Interviewer: What is the target?

Designer: It is an alpha/beta hydrolase family protein from Pseudomonadota, possibly just one domain of it. The binder is a 66-residue minibinder.

Interviewer: Here is the target sequence: MKKTVYYLPGMGGRLHTGLGRGIHDRNYKIVGRETLGEFQKLAFQDKIDIVKNDLVEHFWYPDAKVVVNSFGAYLFLHAQLTMDPYPGQVLILSPIIGGSNYDEKMMRFYPPRADFLVQAASEGTYPVPLDAQIHVGSEDWQSGPEGVVVFGSAVGIPVTVLDGEGHMMRLDYVGGVLDKHLR

And this is the starting binder: MSPLDKRLLKKLKEFMKSLGIEAVASIKNGIVTVNIEATSDESFEKLAEYLKEKFKGYGVLLIRVN

Here is the predicted structure of the unmutated complex.
Amino acid sequence: MKKTVYYLPGMGGRLHTGLGRGIHDRNYKIVGRETLGEFQKLAFQDKIDIVKNDLVEHFWYPDAKVVVNSFGAYLFLHAQLTMDPYPGQVLILSPIIGGSNYDEKMMRFYPPRADFLVQAASEGTYPVPLDAQIHVGSEDWQSGPEGVVVFGSAVGIPVTVLDGEGHMMRLDYVGGVLDKHLR
Amino acid sequence: MSPLDKRLLKKLKEFMKSLGIEAVASIKNGIVTVNIEATSDESFEKLAEYLKEKFKGYGVLLIRVN
Repeated sequence: MKKTVYYLPGMGGRLHTGLGRGIHDRNYKIVGRETLGEFQKLAFQDKIDIVKNDLVEHFWYPDAKVVVNSFGAYLFLHAQLTMDPYPGQVLILSPIIGGSNYDEKMMRFYPPRADFLVQAASEGTYPVPLDAQIHVGSEDWQSGPEGVVVFGSAVGIPVTVLDGEGHMMRLDYVGGVLDKHLR
Repeated sequence: MSPLDKRLLKKLKEFMKSLGIEAVASIKNGIVTVNIEATSDESFEKLAEYLKEKFKGYGVLLIRVN
């Protein structure tokens, strides 16, 4: 019987393309939330509440498999702010942690509540998921690898920085990490 | 567009006018997008901080072009 992975893709991502296809090709069923359509239209807190309910109702046990990417990672990390430490296994890829600057003179991006994760980490109040790992490219301006490393260090989540990679890390690397996470 | 969105957008436009910024601003799906032309680095920073503080419940995308 196939196990189910809880998957949160990035903005505009679909559960069965890109990384989701990789999960499916590894013989797992996928449940998750696409930030598209009706879910996209929800207030940020409503999105967080839905993710919290999904995790509590269906994925709240030590061997649960969670994969989160980019904005999907942001949703998971915000959901964790108001839950007990997540008991399952979380693979966090190219996460949004807070604001980012592609070219700090030309573009600013601030996700909703851009400072909340960083502030909780710096204050020592972030509820740390029990088994999580972060992977981020050294050239990933959207995630901001320096900020990701600071966040991971502050809360106790190991961070791997992949030299020379951007927001879309190379497929063979991601596939290898996914293989280890889903075995 | 919600009454709150309309109020925030009105205040944003007033703030941008006070800085001498010509911009197109809109709110859609919880994201405020601001496209500005030709402004000083100082005014750009002030606008970025305003958006970060006043639109905390929103995603913010601020883009400056030539």

Where do they meet?

Designer: The site centers on the target's strand from M106 to Y110 and the residues just beyond it. The binder's third strand runs alongside, with V60, L62 and R64 making backbone hydrogen bonds. From its second helix, E45 and K52 form salt bridges with the target's R108 and D115. All structures and binding effects here come from computation, not measurement.

Interviewer: What happens in the first trial, G59S?

Designer: It is predicted to bind more tightly and becomes the parent, the design on which further mutations are made. Glycine in the binder's third strand only grazes the target's Y110, P111 and P112. Serine does the same and also brushes F109, and the binder shifts. Such light contacts don't clearly explain the gain.

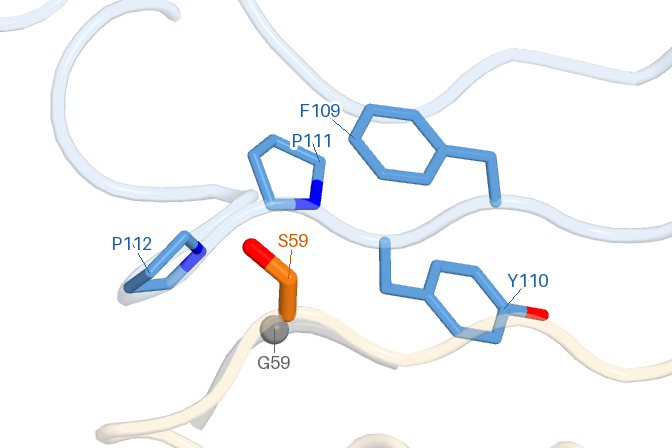
G59S near the target's F109, Y110, P111 and P112, with the old side chain gray, the new one orange and target residues blue. Dashes in these pictures mark polar contacts in a single prediction; the discussion ignores those that don't recur across predictions.

Interviewer: How about K54Q, in the second helix?

Designer: Computed binding goes down, so the lysine stays. Neither residue makes lasting contact with the target. The binder moves, but the contacts offer no explanation.

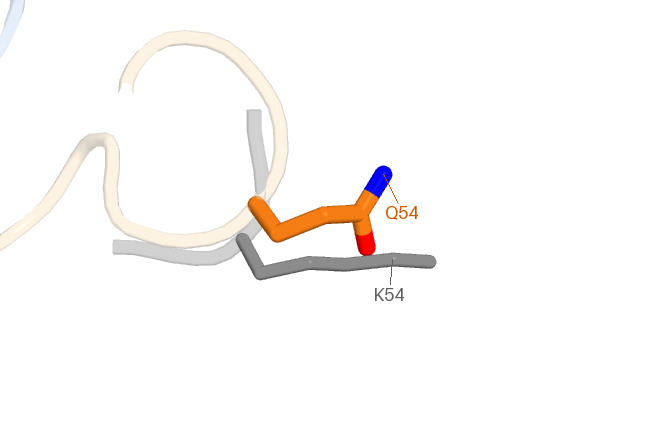
K54Q, with no target residue near enough to be drawn.

Interviewer: And E45D, in the same helix?

Designer: That is a poorer predicted binder. Aspartate keeps glutamate's salt bridge to the target's R108, but the binder repositions and its A48 meets the target's Y110. The shorter side chain may hold the bridge only in a less favorable arrangement, so the parent keeps E45.

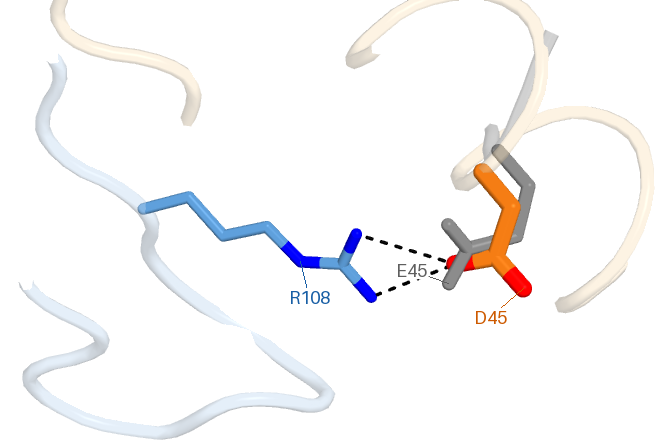
E45D beside the target's R108.

Interviewer: What does Y58F do, in the loop before the third strand?

Designer: It is predicted to bind more weakly and is dropped. Both rings lightly touch the target's Y110, P111 and P112, though the binder shifts. Only a hydroxyl is removed, and these contacts don't reveal why it matters.

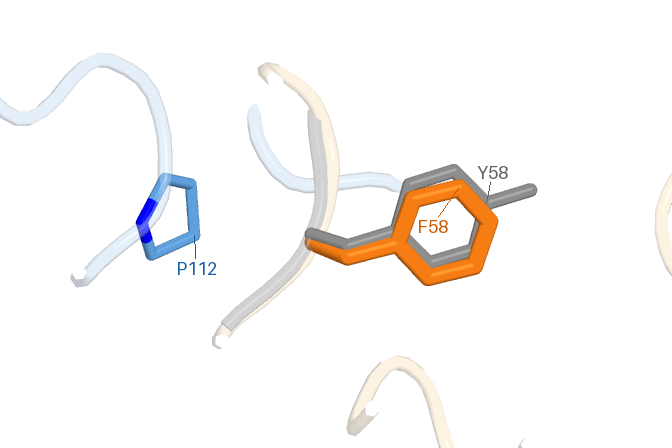
Y58F near the target's P112.

Interviewer: And Y58I?

Designer: Computed binding falls sharply, and Y58 stays. The variant has no reliable bound position, so its contacts can't be interpreted. Tyrosine hardly touches the target, but it may support the binder's loop in a way that branched isoleucine cannot.

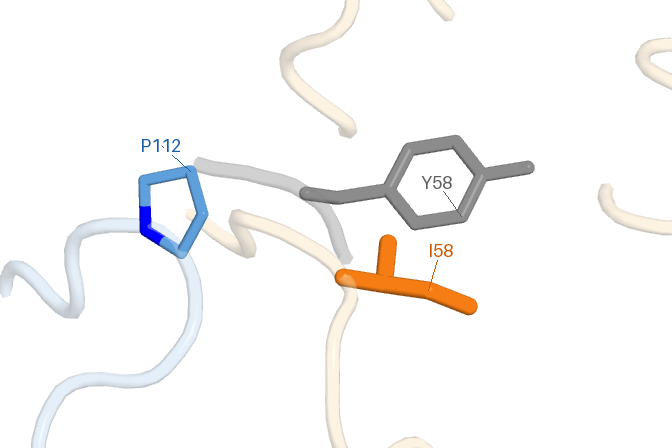
Y58I laid onto the parent's bound position, near the target's P112.

Interviewer: What comes of F44E+S59L?

Designer: The pair makes a much poorer predicted binder and is discarded. In the binder's second helix, F44 rests against the target's R108, and glutamate replaces that packing with a salt bridge. Leucine turns serine's light touch into packing against the target's F109 and P112. As the binder shifts, its A48 reaches the target's R108 and Y110, and its L61 reaches F109. Added contacts evidently need not mean a better fit, though neither mutation can be blamed individually.

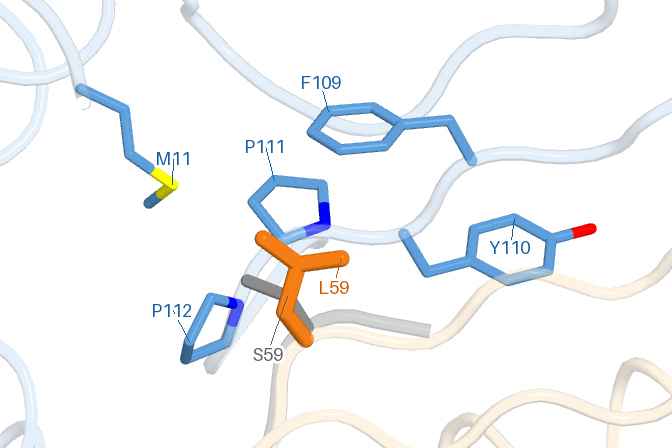
S59L with the target's M11, F109, Y110, P111 and P112.

Interviewer: How does K52L fare?

Designer: It is predicted to bind more weakly, so K52 remains. This helix lysine lies against the target's Y110 and pairs its charge with D115. Leucine preserves only the packing. The binder moves, its A48 contacts Y110 and its K56 takes over the bridge to D115, which apparently doesn't make up the loss.

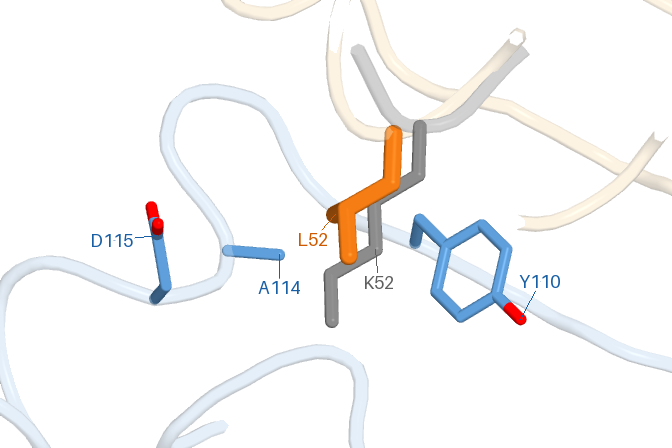
K52L with the target's Y110, A114 and D115.

Interviewer: What about G57E?

Designer: Computed binding goes up, and this is the new parent, carrying G59S too. The loop glycine merely skims the target's F44 and P112. With a shift of the binder, glutamate lies along the target's R113 and forms a salt bridge with it. Giving that positive side chain an acidic partner probably explains the gain.

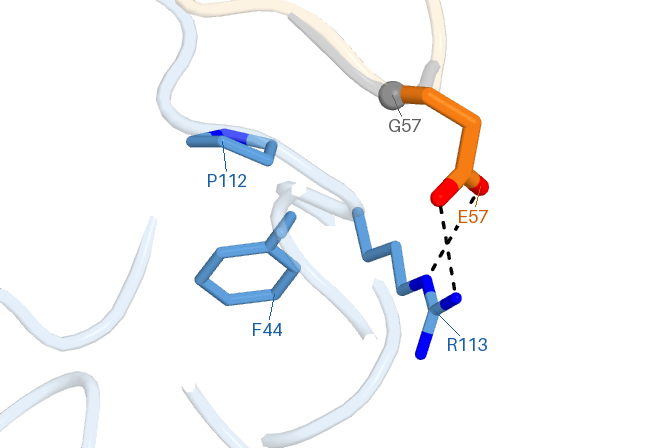
G57E with the target's F44, P112 and R113.

Interviewer: And L61F, in the third strand?

Designer: Predicted binding is about the same, and the parent is retained. Leucine contacts the target's M107, whereas phenylalanine contacts F109. The binder also loses F44's packing and R64's hydrogen bond at the target's K105. Either hydrophobic side chain seems able to find a partner here.

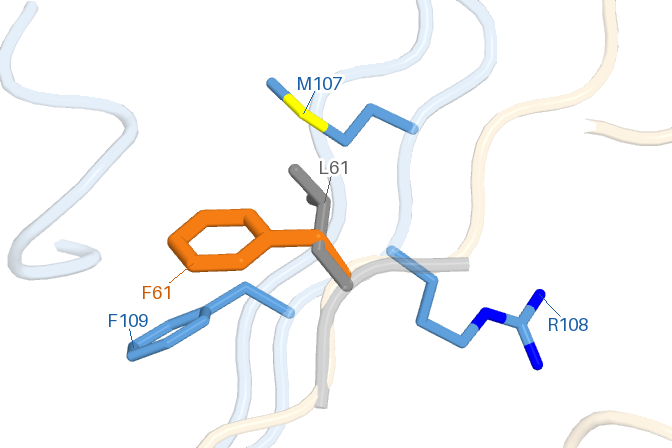
L61F beside the target's M107, R108 and F109.

Interviewer: What is the result of K56F+Y58N?

Designer: It is predicted to bind far more weakly and goes no further. Phenylalanine keeps lysine's backbone bond and packing with the target's R113 and adds F116. Asparagine trades tyrosine's light contacts for packing on the target's A43 and a hydrogen bond to its F44 backbone.

The binder shifts, bringing its I31 to the target's M11 and its V60 to F109. The backbone bond to the target's Y110 passes from V60 to L61, suggesting altered strand pairing. The binder's K52 loses its bridge to D115, and E57 stops packing on R113. That rearrangement may be the cost, although the two mutations' effects can't be separated.

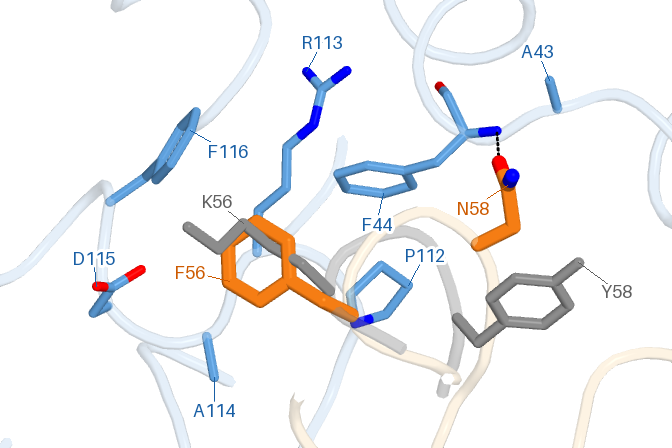
K56F+Y58N with target residues including A43, F44, R113 and F116.

Interviewer: How does I63M compare with the parent?

Designer: Computed binding is essentially unchanged, so I63 stays. Both side chains sit against the target's M107 from the third strand, suggesting that this hydrophobic contact tolerates different shapes.

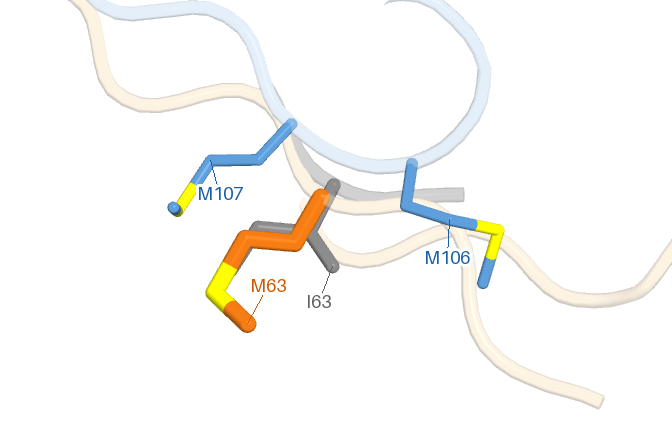
I63M beside the target's M106 and M107.

Interviewer: And its neighbor, R64K?

Designer: It is a comparable predicted binder and isn't adopted. Lysine keeps the backbone bond and packing with the target's M106 but loses arginine's hydrogen bond to the K105 backbone. The binder's N29, F44 and L62 also stop packing against the target's Q40, K105 and R108, respectively. Those contacts appear to contribute little here.

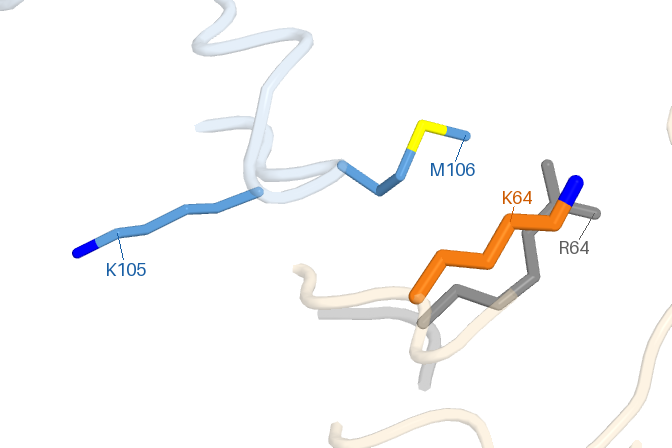
R64K beside the target's K105 and M106.

Interviewer: What happens with K52D+N66I?

Designer: Computed binding drops steeply, and the parent stands. Aspartate still touches the target's Y110 but cannot bridge to D115, which pairs with the binder's K56 instead. At the binder's tail, isoleucine contacts the target's M106 just as asparagine does. Placing an acid near D115 is a plausible cause, but N66I could contribute.

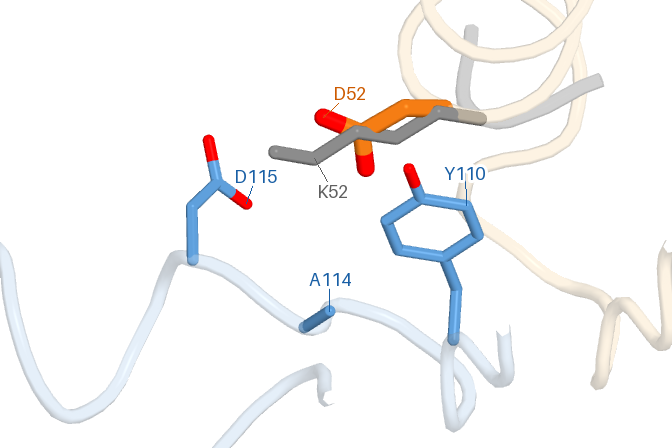
K52D with the target's Y110, A114 and D115.

Interviewer: What about E57K?

Designer: That is a far poorer predicted binder, so E57 is kept. Glutamate's packing and salt bridge with the target's R113 both disappear, leaving lysine just brushing the target's F44 and P112. This single mutation supports the idea that R113 favors an opposite charge.

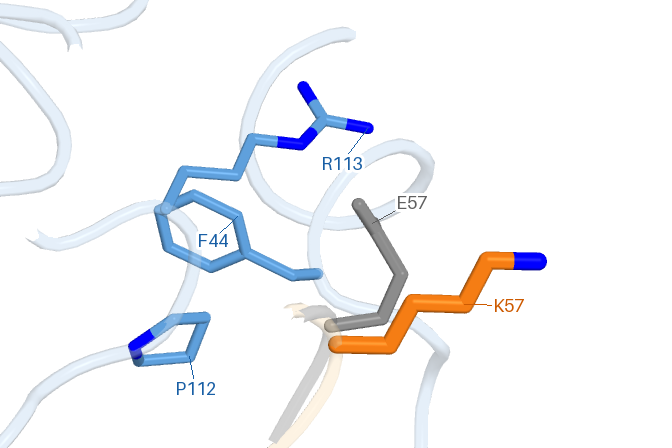
E57K with the target's F44, P112 and R113.

Interviewer: And E57R+N66L?

Designer: This is predicted to bind much more weakly and is set aside. Arginine loses glutamate's hold on the target's R113 and only skims P112. Leucine maintains the tail's contact with the target's M106, while the binder's I63 loses M107. The result agrees with E57K, though N66L's share is unknown.

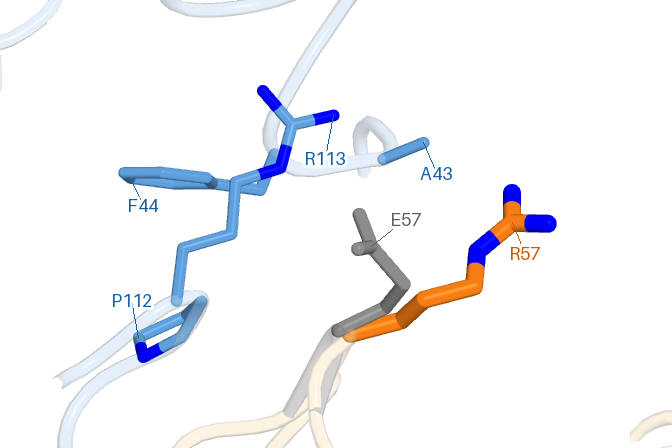
E57R with the target's A43, F44, P112 and R113.

Interviewer: How does E45Y+E57Q turn out?

Designer: Computed binding goes down a long way, and both glutamates stay. Tyrosine lies against the target's R108 without the salt bridge. Glutamine loses the bridge to R113 and makes only glancing contact with the target's F44, P112 and R113. Neutral side chains seem poor substitutes for these acids, but the loss can't be divided between them.

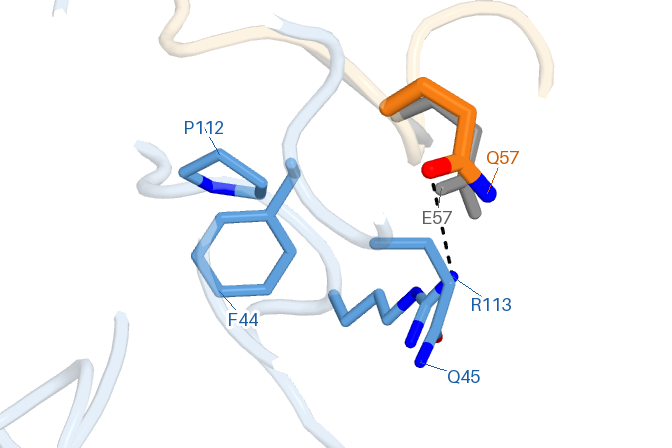
E57Q with the target's F44, Q45, P112 and R113.

Interviewer: What does K52V+K56R give?

Designer: It is predicted to bind about as tightly as the parent, which stays in place. Valine touches the target's Y110 and D115 but gives up the salt bridge. Arginine keeps the loop's contacts with R113, reaches F116 and bridges to D115. The binder's A48 and S59 gain packing against the target's Y110 and F109, while its N29 and F44 lose Q40 and K105.

Arginine may compensate for the missing K52 better than K56 does in the K52L and K52D variants, perhaps through its extra reach. Neither mutation is tried alone, so that is uncertain.

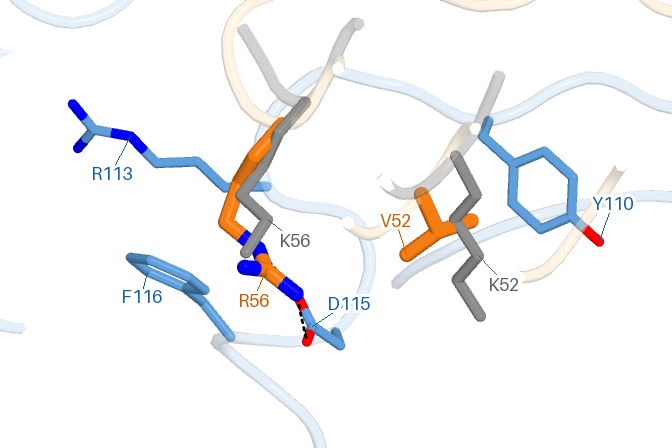
K52V+K56R with the target's Y110, R113, D115 and F116.

Interviewer: And G30Q+A38S?

Designer: The pair makes a better predicted binder and becomes the parent. The loop glycine has no persistent target contact, whereas glutamine rests against the target's L42 and A43. Position 38, in the binder's second strand, makes no lasting target contact as alanine or serine. The binder's F44 packing and R64 hydrogen bond at the target's K105 are lost. Glutamine's new contact is a plausible source of the gain, but an effect of A38S can't be excluded.

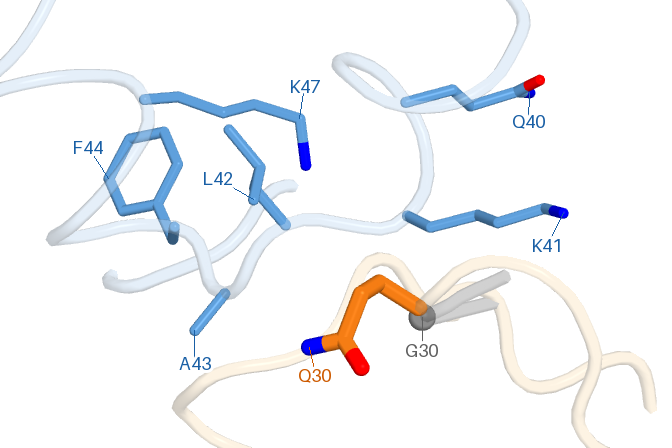
G30Q with the target's Q40, K41, L42, A43, F44 and K47.

Interviewer: Which design is best overall?

Designer: The one carrying G30Q+A38S+G57E+G59S. It is predicted to bind far more tightly than the starting design, and its interface is modelled with confidence.

Its sequence is: MSPLDKRLLKKLKEFMKSLGIEAVASIKNQIVTVNIESTSDESFEKLAEYLKEKFKEYSVLLIRVN

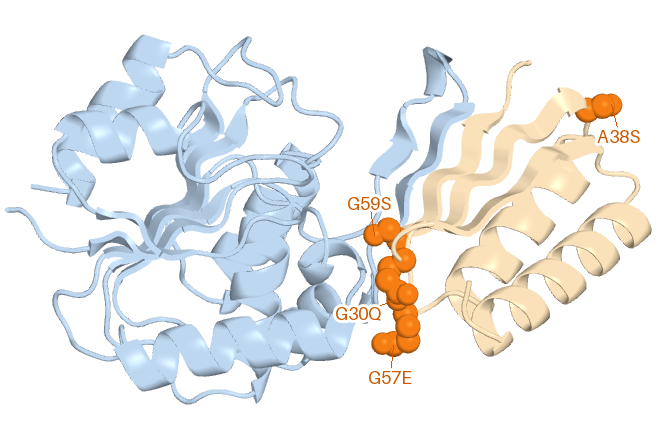
The whole final complex, with the target pale blue, the binder pale orange and side chains that differ from the start as orange spheres.

Interviewer: So what does this target want from a binder?

Designer: The predictions favor a strand paired with the target's, with binder positions 60, 62 and 64 bonding to the backbones of Y110, R108 and M106. Hydrophobic side chains at 61 and 63 cover the target's M107, with some freedom of shape, and position 64 accepts arginine or lysine.

Around that strand, they favor complementary charges: glutamate at binder position 57 for the target's R113, glutamate over aspartate at 45 for R108, and lysine at 52 for Y110 and D115. Valine at 52 with arginine at 56 does about as well, and either basic residue at 56 keeps the backbone bond to R113.

The favored binder also keeps F44 against the target's R108, retains K54 and Y58, and has serine at 59. Its Q30, which comes together with S38, extends the interface to the target's L42 and A43.

The predictions argue against a positive charge at binder position 57, replacing Y58 and, less certainly, putting an acid at 52. They also caution against choosing mutations just to add contacts, especially when the strand pairing or salt bridges are disturbed.